Tuning a nanobody against a STAS/SEC14 domain protein

The target is a STAS/SEC14 domain-containing protein from Pseudomonadota. Its binding site spans an acidic loop, a short strand with the loop that follows it, and neighbouring helices.

Target sequence: MGHTVFLSDCGRFVGCRVHEDVTIERARRFTEDTVAFGKARRITLFLYDVRGARNIETVFHNYRFANEDMARLNVNRAGSVAVVTDPDDHSHDFVETAVRNAGYDVRMFGDYDSAVCWLLTRQRPALGAQQ

Starting nanobody: QVQLQESGGGLEQAGDSLRLSCAASGLPSSTYSSGWFRQAPGKEREFVAYISSSGGSTYYTNSVKGRFTISRDNAKNTVYLQMNSLKPEDTAVYYCARARYGRLNRNLSNVDYWGQGTQVTVSS

In silico complex, binder last:
């Protein structure tokens, strides 16, 4: 399998580790699997770990992914997505910009723990908790 | 006011070691990742090393792997770059950088704060 979907140890987000370089076909597959896993569990926070995987798709296909595929795959616009990349890897920059411009709450991070830290700030506390 | 102060630059011979420091004031250490960049004369500023806010994750550009070590002391809000086995091609101005929530990467616009730079010169 070119990706692995998992529930975080804390149970508050769904993760997807991507093992292969990203093409639009692979991105459709791992997004669909990850979204379905989260929907079954009523989870709206997602982490994609693409360290060691480069985005090898064209600008055109990445634009289509952001503006067509994410809607078709029912990616939740009210949810939040953290992407963990290698800090010296620019290949994912365009798709982040395109997805954010399409109205999704997506950000990139240079390490897993920073991504989790940010992602958990997007979750509102239970009723009655002070912020 | 946020300030980043680098220190420890200097002139060294190839094969020697040098340690750079970057002390920060005016921002917490807990949500900021840190990194080092360098710029040789006539070249673009390039990524060298990254460390997460906790210090638990590090990353290095290929040309420095195994020779350079990034570390941090959160009590002192200070980040270090230990540079061993120096080579003439390491000659550059070294800049420390901070970015919130680990956004620090090769895209320079993601950096929230820069230091003033410290010169490292390595002779053969």

Numbering is sequential along each chain. Every structure and binding outcome here is predicted rather than measured. Each candidate is built on and compared with the reference, the best design so far.

Problem: Is there any binding penalty from p.Arg106Ser?

Solution: None; the prediction is a bonus, and this candidate becomes the reference. In the binder's CDR3 loop, serine gives up a salt bridge to target Asp88 but keeps the backbone hydrogen bond to Pro87 and adds one from its hydroxyl. Binder Tyr59 gains a hydrogen bond to Asp88. A small polar residue may fit this loop better.

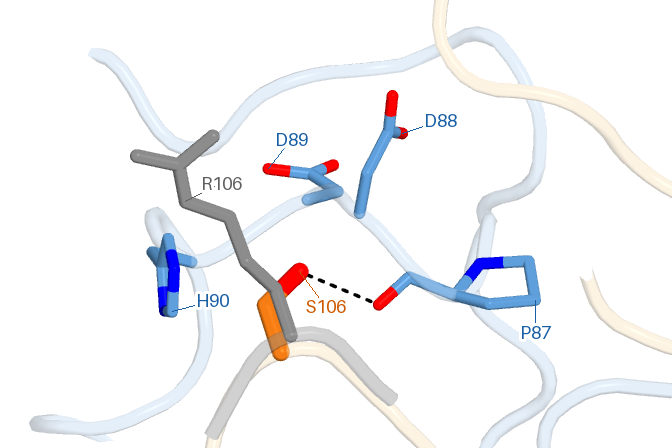
The p.Arg106Ser site, with the old side chain gray, the new one orange, and target Pro87, Asp88 and His90 blue. Here and below, any dashes link polar atoms that lie close in one sampled model; the text goes by what most predictions agree on, which may be fewer bonds.

Problem: Would p.Tyr50Phe with p.Ser106His be expected to raise or lower binding?

Solution: Lower it sharply, most likely, and no reliable pose emerges. Phenylalanine lacks the hydroxyl that CDR2's Tyr50 offers target Asp111, while histidine may crowd target Pro87. Either could be responsible.

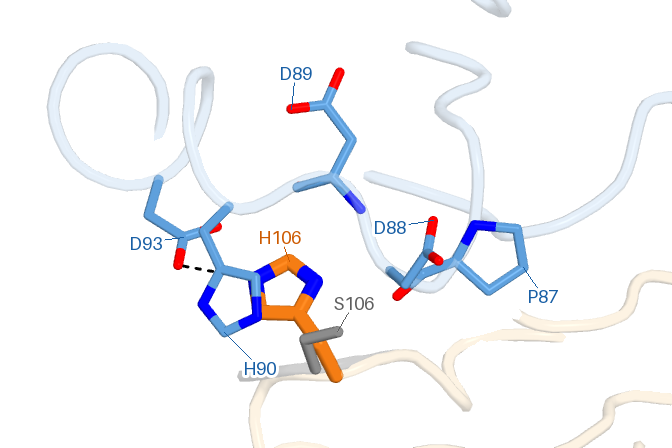
The p.Ser106His site beside target Pro87, Asp88 and His90.

Problem: Should p.Gly56Arg with p.Arg103Val go into affinity maturation?

Solution: No; predicted binding falls steeply, leaving the placement uncertain. Binder Gly56 has no steady contact to lose, whereas Arg103 in CDR3 lies against target Arg107 and Phe109. This pair alone cannot separate the two effects.

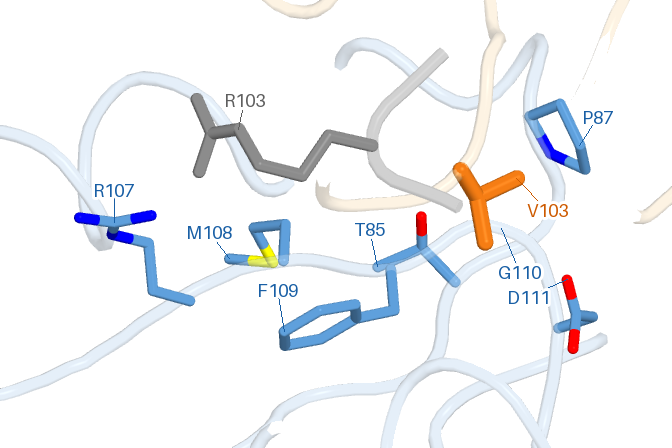
The p.Arg103Val mutation laid onto the reference pose, near target Arg107 and Phe109.

Problem: How do p.Ser54Gly and p.Arg103Val together affect binding strength?

Solution: Predicted strength decreases greatly, with no dependable pose. Ser54 in CDR2 makes no lasting contact with the target, so suspicion falls on the loss of binder Arg103.

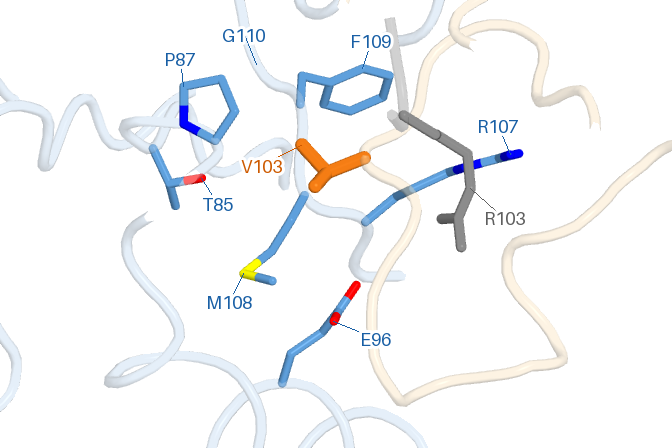
The p.Arg103Val site near target Glu96, Arg107 and Phe109.

Problem: What is the binding outcome of p.Arg103Val alone?

Solution: A large predicted reduction, and the pose is again unresolved. This mutation suffices to explain the previous two results. Although binder Arg103 sits near the like charges of target Arg100 and Arg107, its long side chain rests on Arg107 and Phe109, a reach that short, branched valine probably cannot match.

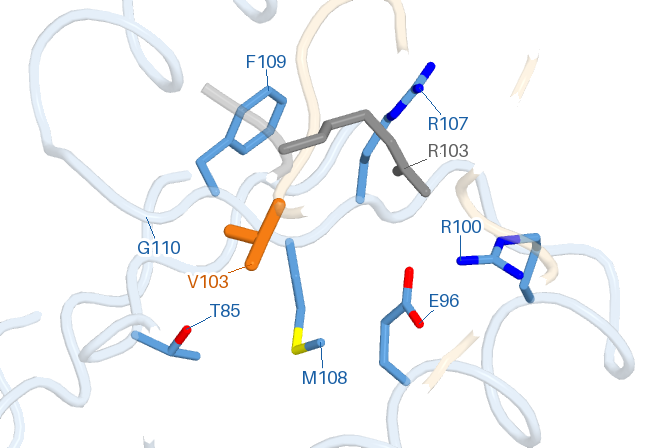
The p.Arg103Val site with target Arg100, Arg107 and Phe109.

Problem: Is the candidate with p.Ser30Glu and p.Arg103Val worth pursuing?

Solution: No, it is predicted to bind far worse and cannot be placed reliably. Ser30 in CDR1 has no steady partner, and an acid there does not make up for losing binder Arg103.

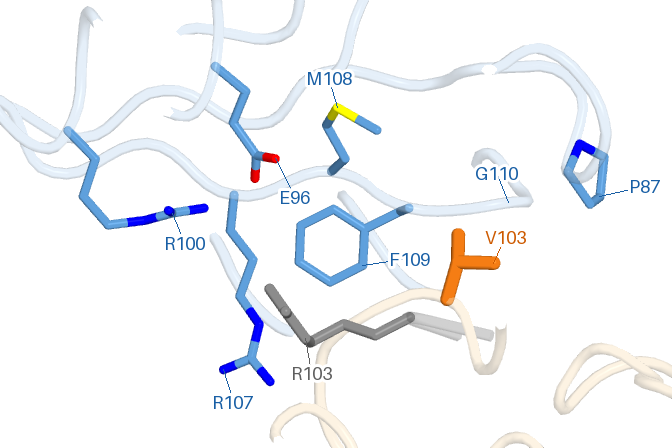
The p.Arg103Val site with target Glu96, Arg100 and Phe109.

Problem: Do p.Ser57Thr and p.Arg103Tyr carry a binding penalty?

Solution: Yes, a heavy predicted one, with no clear pose. In the reference, binder Ser57 touches target Asp111. Threonine may crowd that contact, or a neutral ring may be a poor substitute for arginine against the target strand.

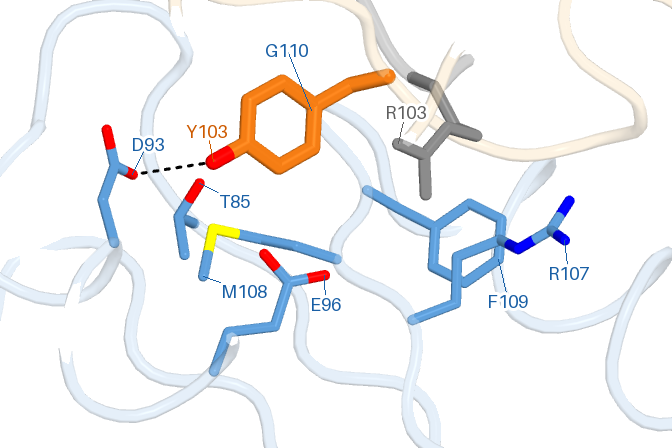
The p.Arg103Tyr site near target Arg107, Met108 and Phe109.

Problem: Would p.Tyr59Val with p.Asn107Arg be expected to raise or lower binding?

Solution: Lower it considerably, most likely, and the pose is uncertain. Binder Tyr59 covers target Asp86, Pro87 and Asp88, and valine has neither its ring nor its hydroxyl. Binder Asn107 only grazes target His90 and Asp93, so losing the tyrosine is a plausible, though unisolated, cause.

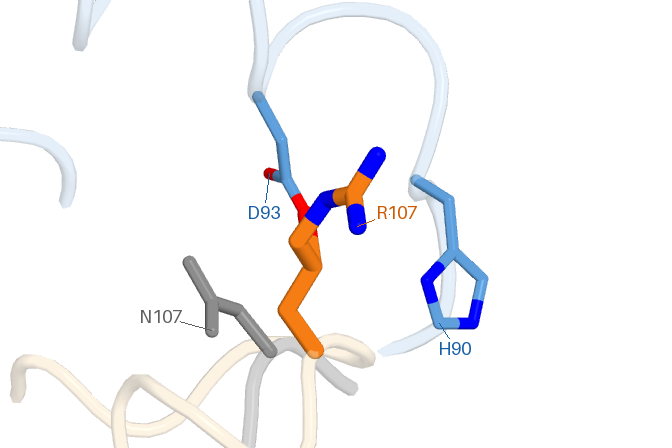
The p.Asn107Arg site beside target His90 and Asp93.

Problem: Should p.Ser52Arg with p.Asn105Leu go into affinity maturation?

Solution: No; the pair is predicted to undermine binding badly, and yields no trustworthy pose. Binder Ser52 brushes target Asp111, and binder Asn105 rests on target Pro87. Arginine may be too bulky despite its complementary charge, or leucine too nonpolar for this acidic surface.

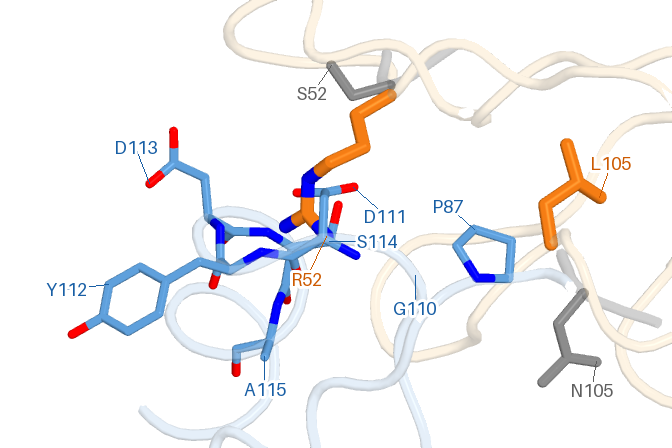
The p.Ser52Arg and p.Asn105Leu mutations laid onto the reference pose, near target Pro87 and Asp111.

Problem: What is the impact of p.Ser52Asn with p.Ser106Thr on binding strength?

Solution: Predicted strength increases, and both mutations enter the reference. Binder Asn52 turns a glancing contact with target Asp111 into a hydrogen bond. Binder Thr106 keeps the backbone bond to target Pro87, while its other hydrogen bond now goes to His90. Either modest enlargement could supply the gain.

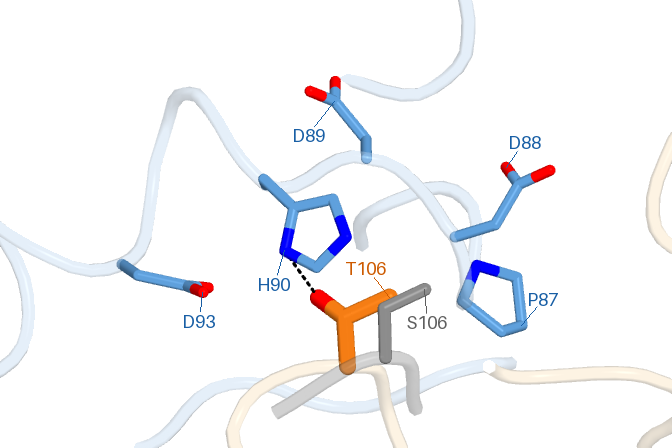
The p.Ser106Thr site beside target Pro87, Asp88 and His90.

Problem: What is the binding outcome of p.Arg103Val on this updated reference?

Solution: Again a large predicted reduction, without a settled pose. The new residues at binder positions 52 and 106 apparently cannot replace arginine's contacts with target Arg107 and Phe109.

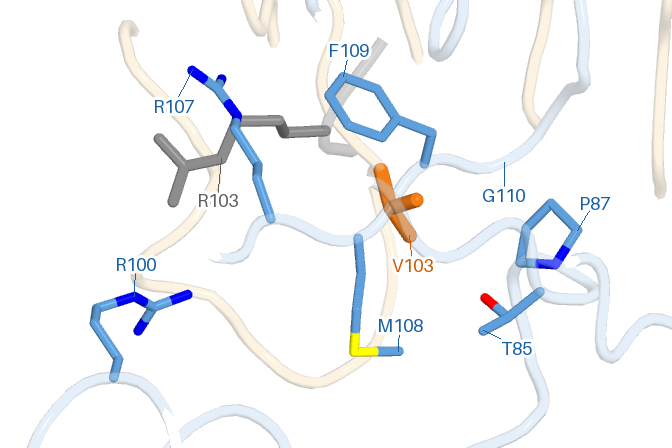
The p.Arg103Val site with target Arg107, Met108 and Phe109.

Problem: Is p.Asn105Asp worth pursuing?

Solution: No, modelled binding is far worse, and no convincing pose appears. Binder Asn105 lies on target Pro87. Aspartate has nearly the same shape, so its negative charge, brought up to an acidic loop, is the likely trouble.

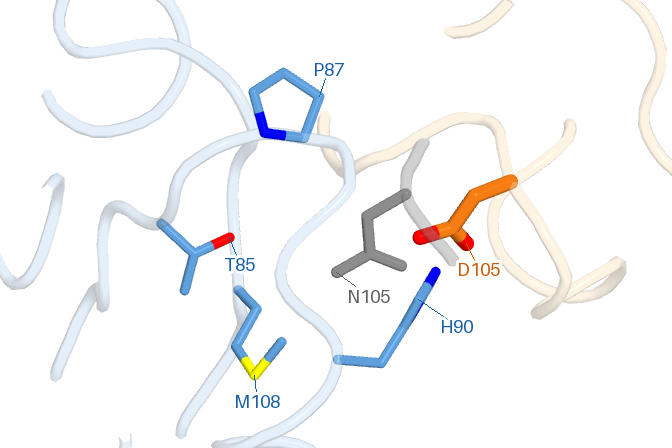
The p.Asn105Asp site near target Thr85, Pro87 and His90.

Problem: Is there any binding penalty from p.Tyr101Ser?

Solution: Yes, a severe predicted penalty, with the placement in doubt. Tyr101 in CDR3 sits against target Phe109 and Trp118, and serine is probably too small to cover this aromatic patch.

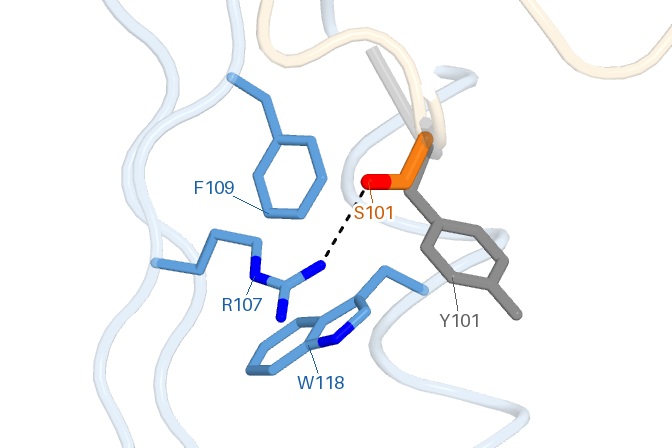
The p.Tyr101Ser site beside target Arg107, Phe109 and Trp118.

Problem: Would p.Ser33Ile with p.Asn52Ser be expected to raise or lower binding?

Solution: Lower it, most likely. In CDR1, Ile33 reaches target Phe109 and Ser114 where serine had no steady contact, but binder position 52 loses its hydrogen bond to Asp111. The pose shifts, gaining contacts at target Asp113, Ser114 and Cys117 while binder Phe47 and Tyr50 leave target Pro87. The losses seem to outweigh the gains.

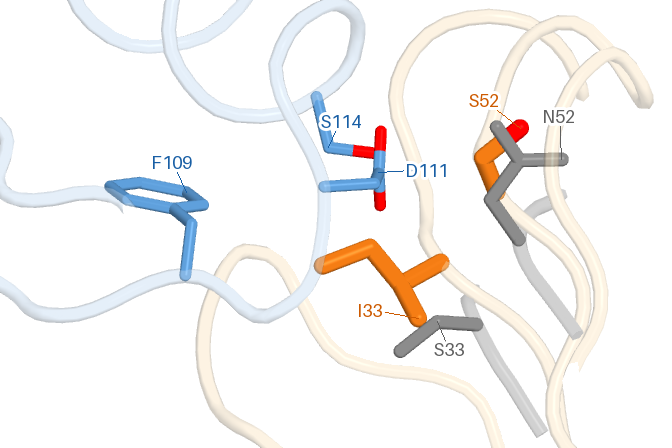
The p.Asn52Ser and p.Ser33Ile sites with target Phe109, Asp111 and Ser114.

Problem: Should p.Ser33Ile with p.Gly56Arg go into affinity maturation?

Solution: Yes; the pair is predicted to boost binding and joins the reference. Binder Arg56 forms a salt bridge with target Asp113 where glycine had no partner, while Ile33 only skims target Ser114. The pose shifts, and binder Arg103 leaves target Arg100 and Arg107 for salt bridges with Asp93 and Glu96. Better charge pairing may explain the gain, though neither mutation is tested alone.

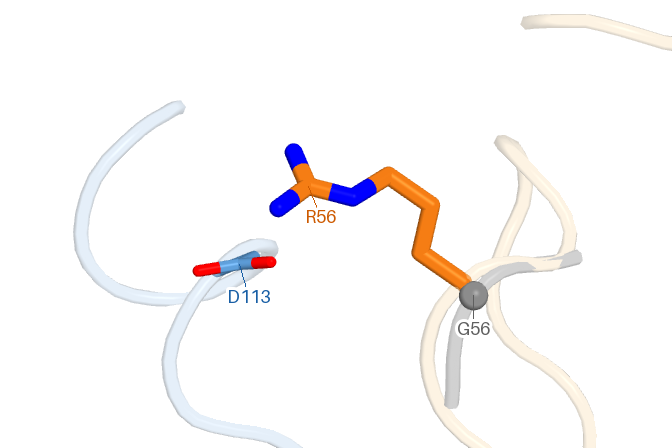
The p.Gly56Arg site beside target Asp113.

Problem: How do p.Arg103Val and p.Thr106Arg together affect binding strength?

Solution: Predicted strength decreases greatly, so the reference stands. Binder Val103 still touches target Met108 and Phe109 but loses the salt bridges to Asp93 and Glu96 and the hydrogen bonds to Thr85 and Asp89. Binder Arg106 bridges to Asp93, where Thr106 no longer had a steady contact, yet the pose shifts and Phe47 and Tyr50 come off target Pro87. Relocating the charge apparently does not compensate.

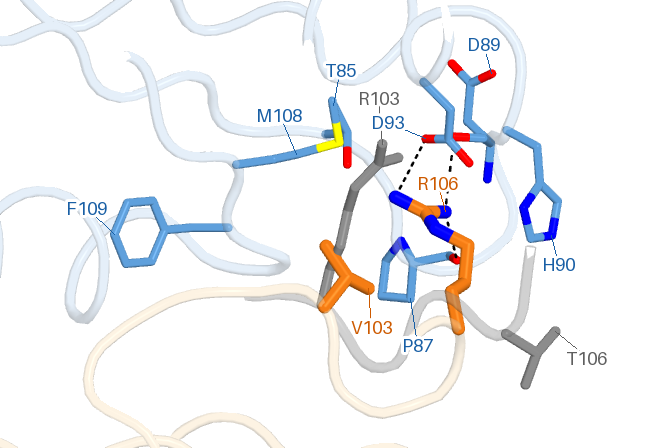
The p.Arg103Val and p.Thr106Arg sites with target Pro87, Asp93 and Phe109.

The best design carries p.Ser33Ile, p.Ser52Asn, p.Gly56Arg and p.Arg106Thr. It is predicted to bind far better than the start, with moderate confidence in its interface.

Final nanobody: QVQLQESGGGLEQAGDSLRLSCAASGLPSSTYISGWFRQAPGKEREFVAYINSSGRSTYYTNSVKGRFTISRDNAKNTVYLQMNSLKPEDTAVYYCARARYGRLNTNLSNVDYWGQGTQVTVSS

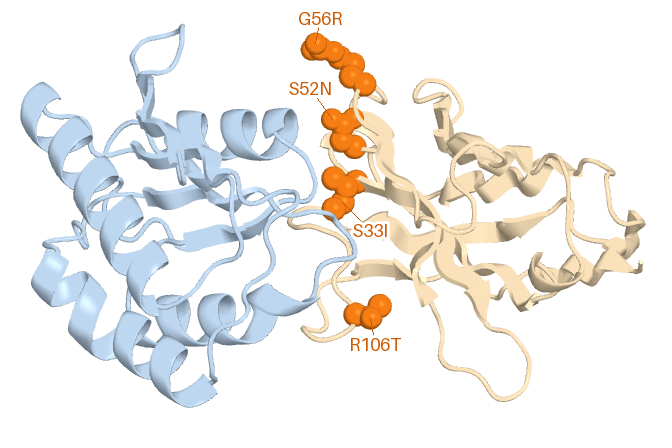
The final complex, with the target pale blue, the binder pale orange and side chains that differ from the start as orange spheres.

Against this target, the predictions favor aromatic cover combined with partners for its acids. Binder Phe47, Tyr50 and Tyr59 gather around target Pro87, and Tyr101 meets target Trp118. Binder Tyr50 and Asn52 hydrogen-bond to target Asp111, while the neutral amides of Asn105 and Asn107 serve target His90 and Asp93. Long, positive side chains suit binder position 103, facing Asp93 and Glu96, and probably position 56, facing Asp113. A small hydroxyl residue is favored at binder position 106, although it ends without a steady contact.

The clearest things to avoid in the binder are valine at 103, aspartate at 105 and serine at 101, each predicted to be very costly alone. The predictions also disfavor candidates that gain new contacts while pulling the binder's aromatic residues off target Pro87.